The target is the capsid cement protein of Marinagarivorans algicola: MKNFKSEGNNLDLTAPAGGVKSGALYILNGLAVVAKANAAAGKAFVGMRVGIFQLPKANAVAADQGAVAYWDASKNQAVAKAEGNQKIGVFPYGAQGGNNSADVLLTGQLVE

The starting nanobody, numbered sequentially along its chain: EVQLVESGGGLVQAGGSLRLSCVASGISVATHLLAWYRQPPGNERDWVATIFLETLLYADSVKGRFTVSRDNAKNTLYLQMNSLEPEDTATYYCWDFENDIWGQGTLVTVSS

Predicted structure:
Amino acid sequence: MKNFKSEGNNLDLTAPAGGVKSGALYILNGLAVVAKANAAAGKAFVGMRVGIFQLPKANAVAADQGAVAYWDASKNQAVAKAEGNQKIGVFPYGAQGGNNSADVLLTGQLVE
Amino acid sequence: EVQLVESGGGLVQAGGSLRLSCVASGISVATHLLAWYRQPPGNERDWVATIFLETLLYADSVKGRFTVSRDNAKNTLYLQMNSLEPEDTATYYCWDFENDIWGQGTLVTVSS
Repeated sequence: MKNFKSEGNNLDLTAPAGGVKSGALYILNGLAVVAKANAAAGKAFVGMRVGIFQLPKANAVAADQGAVAYWDASKNQAVAKAEGNQKIGVFPYGAQGGNNSADVLLTGQLVE
Repeated sequence: EVQLVESGGGLVQAGGSLRLSCVASGISVATHLLAWYRQPPGNERDWVATIFLETLLYADSVKGRFTVSRDNAKNTLYLQMNSLEPEDTATYYCWDFENDIWGQGTLVTVSS
């Protein structure tokens, strides 16, 4: 097959207004990506759309292993409730209440 | 339309083995995050295993005994269950993360 380019897990993107910070999640044109490195607004960066990432989490939220992870775009943190939040993946190791972060497995599906 | 159909459940003696199948239509088992769950009689549905690309995750209670795999040509997800114990008695379901679709389930009964 001659048209295969890559697995598509890492994308070359343009940083939005405000730029991007390494390790932070951004939803760009319906894609949830983690920025691989810092980039100023308008500069190229690599967005990782698939993988397990340690992300900010709403402190009180707890979730069982394998539960669906959602992103609260207004607060830039992972939550366990669907309403008003974007479905980004699962909590591969669960999430404990009282912690400000959790590991999230991103699936690379388009979000709304 | 996305559909998942489980099969392969039955009665087995403790220490025995079974292989469950989940035939998918409307999605590709190669690219979707898929999981096995089980519901013991009178209890809530418990997570068993997840497969997504190269990532395999197992509940602690089944690690080393259960193996999830897939056959992309048959568009089928498998759960190989070895060293079965009476506590593994449950209805087993496959689940598609992207569409939030469940199969009808297949009953596994492990006798002592």

All structures and binding effects here come from computation, not measurement.

## Positions 32, 55 and 97

What do H32N, T55Y and F97W do to the nanobody? H32 has no steady contact, T55 grazes target L105, and F97 in CDR3 rests on target V68, K87, G89, V90, T107 and Q109, its backbone hydrogen-bonding to K87.

The modelled interaction gets stronger, making this variant the parent sequence. N32 remains unengaged, while Y55 packs against target I52 and L105. W97 trades V68 and V90 for I88 and V111 and adds a hydrogen bond to the G89 backbone. The larger rings probably help, though neither is tested alone.

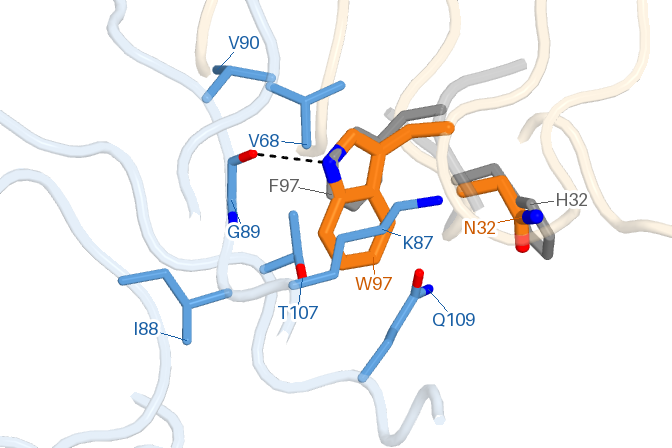
F97W and H32N near target K87, G89 and Q109, with old side chains gray, new ones orange and target residues blue. The close-ups each come from a single predicted structure, whose polar contacts are dashed; the text follows the consensus of the predictions, so the two can differ.

## Positions 55 and 97

What if Y55V and W97L make both rings aliphatic? They cover target I52 and L105, and the K87–G89 strand, respectively.

Binding is predicted to be greatly impaired, and no reliable pose emerges. Hydrophobicity alone seems insufficient: both side chains are smaller, and leucine lacks tryptophan's hydrogen-bonding ring NH.

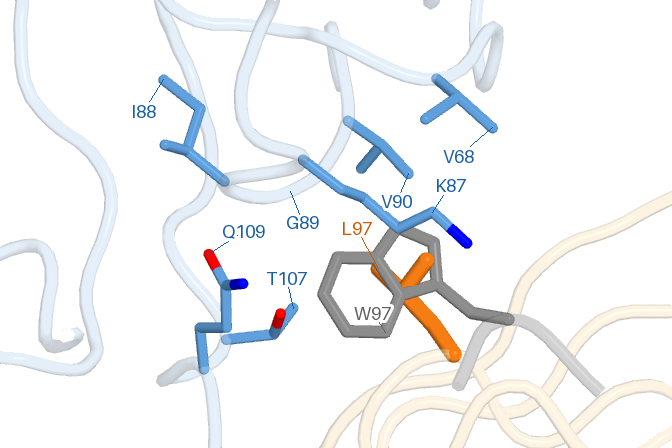
W97L near target K87, I88 and G89.

## Positions 33, 52 and 59

How do L33D, F52V and A59L fare? L33 in CDR1 touches target V90 and T107, F52 in CDR2 covers V50, L105 and T107, and A59 brushes Q65.

The combination is computed to be highly unfavorable, leaving the pose uncertain. Aspartate plausibly puts charge against a nonpolar patch just as valine uncovers it.

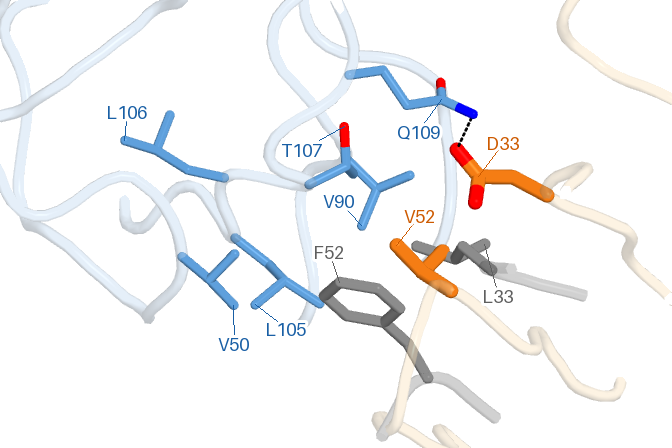
F52V and L33D near target V50, V90 and L105.

## Positions 32, 55 and 97 again

What follows from N32Y, Y55V and W97D? N32 makes no lasting contact, whereas Y55 lies on target I52 and L105, and W97 along K87–G89.

The modelled interaction gets much weaker, without a dependable pose. Any attraction between aspartate and target K87 apparently cannot offset losing both rings.

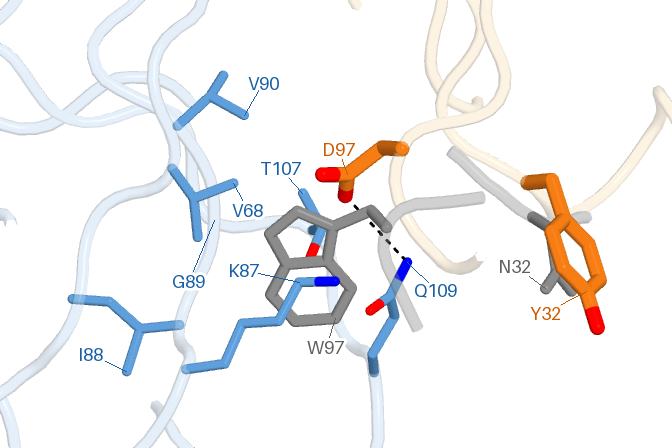
W97D and N32Y near target K87, G89 and Q109.

## Positions 53 and 55

What happens with L53F and Y55S in CDR2? L53 skims target V50, and Y55 leans on I52 and L105.

Predicted binding falls sharply, and the nanobody cannot be placed reliably. Serine is probably too small to cover that patch, although F53 may also interfere.

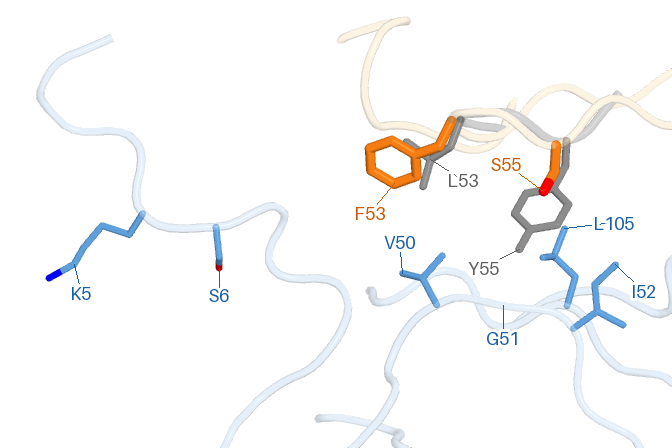
Y55S and L53F near target V50, I52 and L105.

## Positions 33 and 34

What do L33Y and L34I bring to CDR1? L33 sits on target V90 and T107, while L34 has no persistent contact.

They are predicted to improve binding, and both enter the parent sequence. Y33 keeps those contacts and reaches L105, suggesting that a ring fills this site better. I34 stays off the target but could contribute indirectly. Elsewhere, nanobody D60 gains a backbone hydrogen bond to target Q65, and E98 meets Q109.

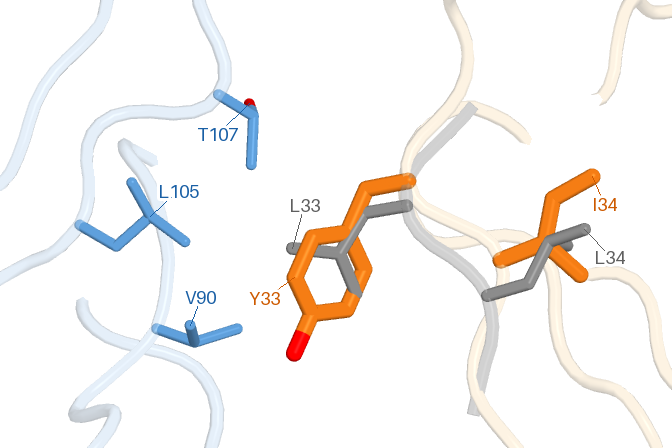
L33Y and L34I near target V90, L105 and T107.

## Positions 31 and 97

What is the effect of T31I with W97D? T31 makes a backbone hydrogen bond to target Q109, and W97 spans K87–G89, T107, Q109 and V111.

The pair is computed to be very unfavorable, with no trustworthy pose. Isoleucine could in principle retain a backbone bond, so losing tryptophan's packing is the likelier cause.

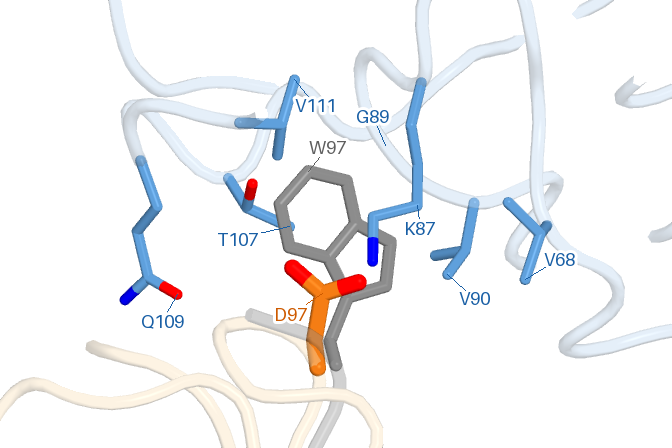
W97D, laid onto the parent's pose, near target K87, G89 and V111.

## Positions 33 and 58

Where do Y33M and Y58R lead? Y33 covers target V90, L105 and T107, and Y58 has a backbone hydrogen bond with Q65.

The modelled interaction gets far weaker. M33 keeps the same partners, but R58 only grazes Q65, and hydrogen bonds from nanobody Y37 and D60 to target G66 and Q65 disappear. Disturbance at this edge may matter as much as methionine's flexibility.

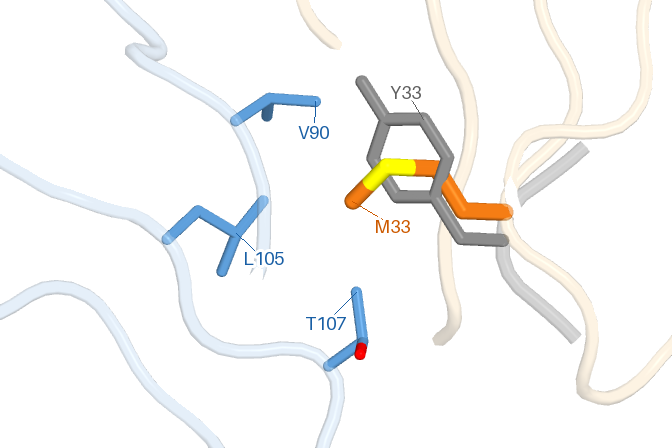
Y33M near target V90, L105 and T107.

## Positions 53 and 98

How does the interface respond to L53R and E98V? L53 now packs against target V50, and E98 against Q109.

The computed effect is favorable, so both substitutions join the parent sequence. R53 retains V50 and hydrogen-bonds to target N9, despite the like charge of nearby R49. V98 touches Q109 and V111, a nonpolar neighbor that probably suits valine better than glutamate. Nanobody N32 and Y33 also engage Q109. Either substitution could account for the gain.

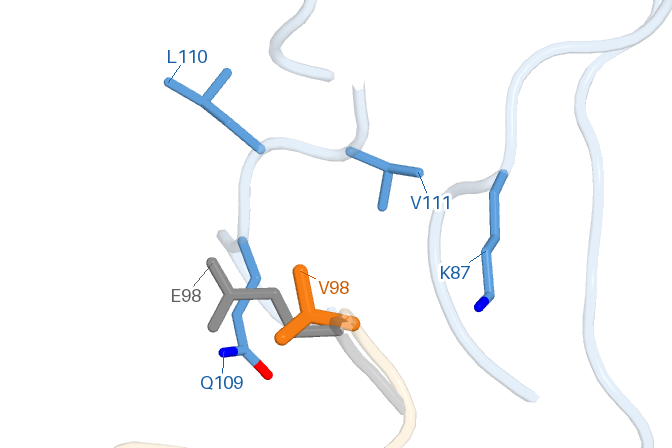
E98V near target Q109 and V111.

## Positions 32, 33 and 54

What comes of N32F, Y33L and E54A? N32 rests on target Q109, Y33 covers V90, L105 and T107 with a backbone hydrogen bond to Q109, and E54 sits near the similarly charged E7.

Together they are predicted to impair binding severely. F32 scarcely reaches Q109, L33 loses L105 and the hydrogen bond, and A54 has no steady partner. These losses seem to outweigh any relief of charge repulsion.

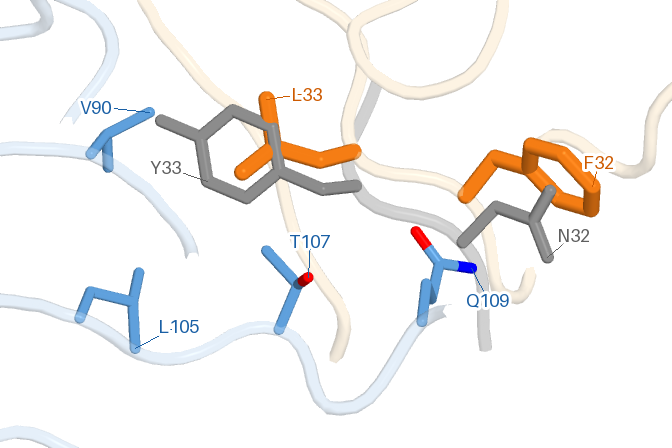
Y33L and N32F near target V90, L105 and Q109.

## Positions 52 and 55

What happens when F52M and Y55M introduce methionines? F52 lies on target V50, L105 and T107, and Y55 on I52 and L105.

The modelled interaction weakens greatly, and the pose becomes unreliable. Flexible chains may cover this surface less well than flat, rigid rings.

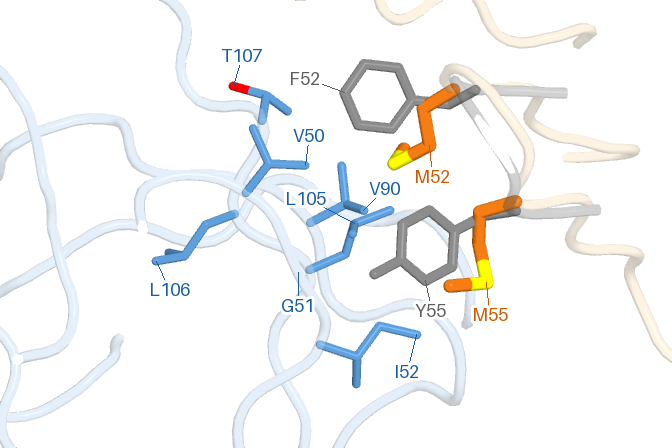
F52M and Y55M, laid onto the parent's pose, near target V50, I52 and L105.

## Positions 33 and 98

How do Y33A and V98T play out? Y33 packs against target V90, L105 and T107, and V98 against Q109 and V111.

This variant is computed to be strongly unfavorable. A33 only brushes T107, and T98 loses V111. Both T98 and nanobody N32 gain hydrogen bonds to Q109, which apparently cannot replace the nonpolar packing.

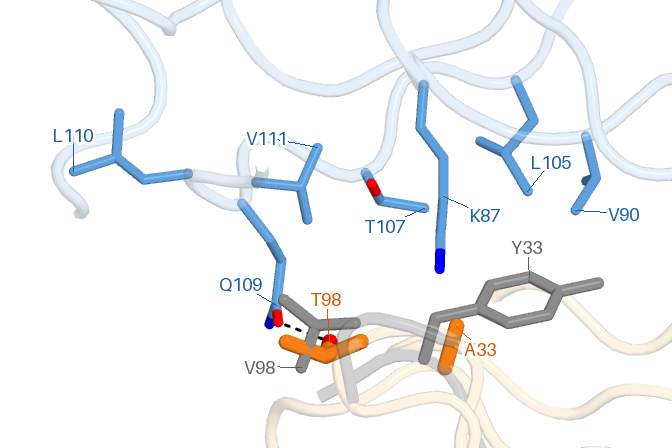
V98T and Y33A near target V90, Q109 and V111.

## Positions 33, 97 and 98

What about Y33H, W97N and V98T? Y33 covers target V90, L105 and T107, W97 follows K87–G89, and both W97 and V98 touch V111.

A large loss of binding is predicted, with no convincing pose. Greater polarity and smaller side chains at 33 and 97 probably leave too little nonpolar contact.

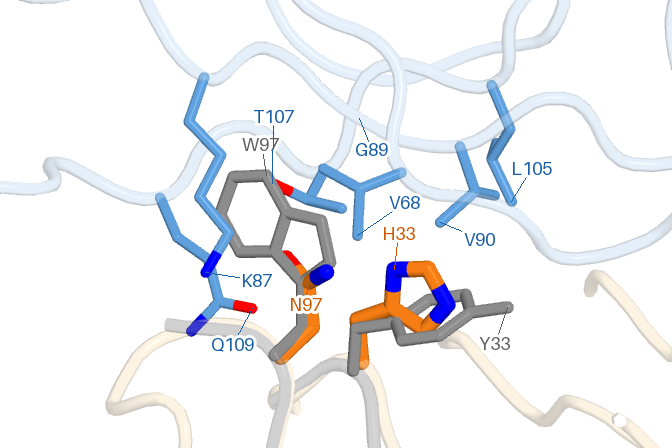
W97N and Y33H, laid onto the parent's pose, near target G89, V90 and L105.

## Positions 52 and 100

What do F52N and D100T change? F52 sits against target V50, L105 and T107, while D100 in CDR3 just reaches K87.

The modelled interaction becomes much weaker, and placement is uncertain. Losing the nonpolar ring is the likelier reason, though removing a negative charge near K87 could contribute.

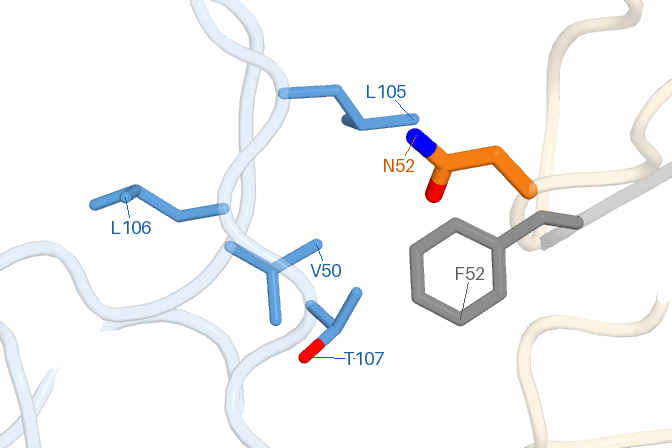
F52N, laid onto the parent's pose, near target V50, L105 and T107.

## Positions 33, 53 and 54

What results from Y33K, R53K and E54D? Y33 rests on target V90, L105 and T107, R53 touches V50 and hydrogen-bonds to N9, and E54 neighbors E7.

Predicted binding is heavily impaired, with no credible pose. The CDR2 substitutions preserve charge, so suspicion falls mainly on lysine 33 facing a largely nonpolar patch.

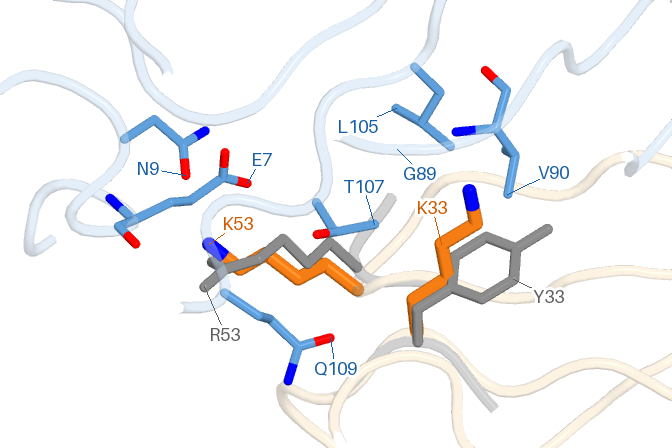
Y33K and R53K, laid onto the parent's pose, near target N9, V90 and L105.

## Positions 33 and 58 again

How does Y33N with Y58L compare? Y33 covers target V90, L105 and T107, whereas Y58 now only skims Q65.

The change is computed to be markedly unfavorable, and no dependable pose is found. Small, polar asparagine probably cannot replace the ring at 33, although L58 may share responsibility.

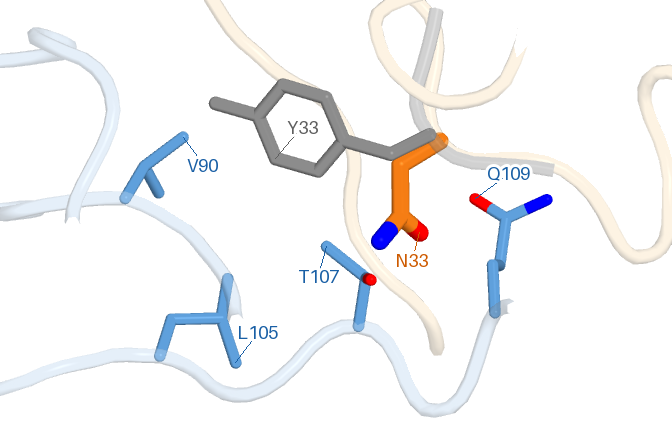
Y33N, laid onto the parent's pose, near target V90, L105 and T107.

## What the target wants

The best design carries H32N, L33Y, L34I, L53R, T55Y, F97W and E98V. It has a confidently modelled interface and is predicted to bind far better than the start: EVQLVESGGGLVQAGGSLRLSCVASGISVATNYIAWYRQPPGNERDWVATIFREYLLYADSVKGRFTVSRDNAKNTLYLQMNSLEPEDTATYYCWDWVNDIWGQGTLVTVSS

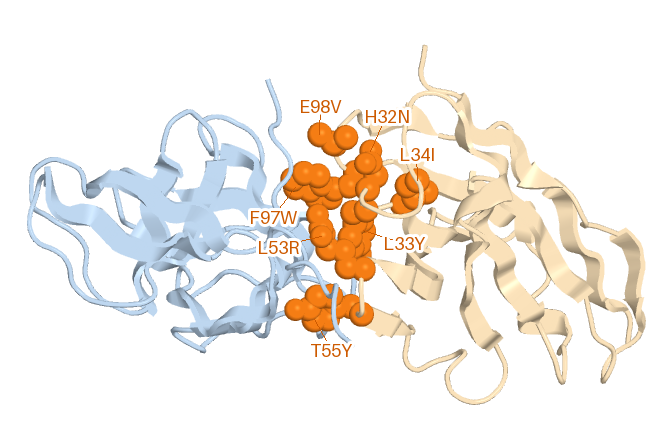
The final complex, with the target pale blue, the nanobody pale orange and side chains differing from the start as orange spheres.

The predictions favor aromatic nanobody residues over the target's strands: Y33, F52 and Y55 around L105, and W97 along K87–G89, where it also hydrogen-bonds to the backbone. At the margins they favor nonpolar V98 beside target V111, and R53 reaching target N9. Nanobody W47, L57 and W95 add packing but are never varied.

The predictions argue against replacing the four central rings with smaller, flexible or charged side chains, or trading their packing for polar contacts. Because every variant combines substitutions, these preferences remain inferences.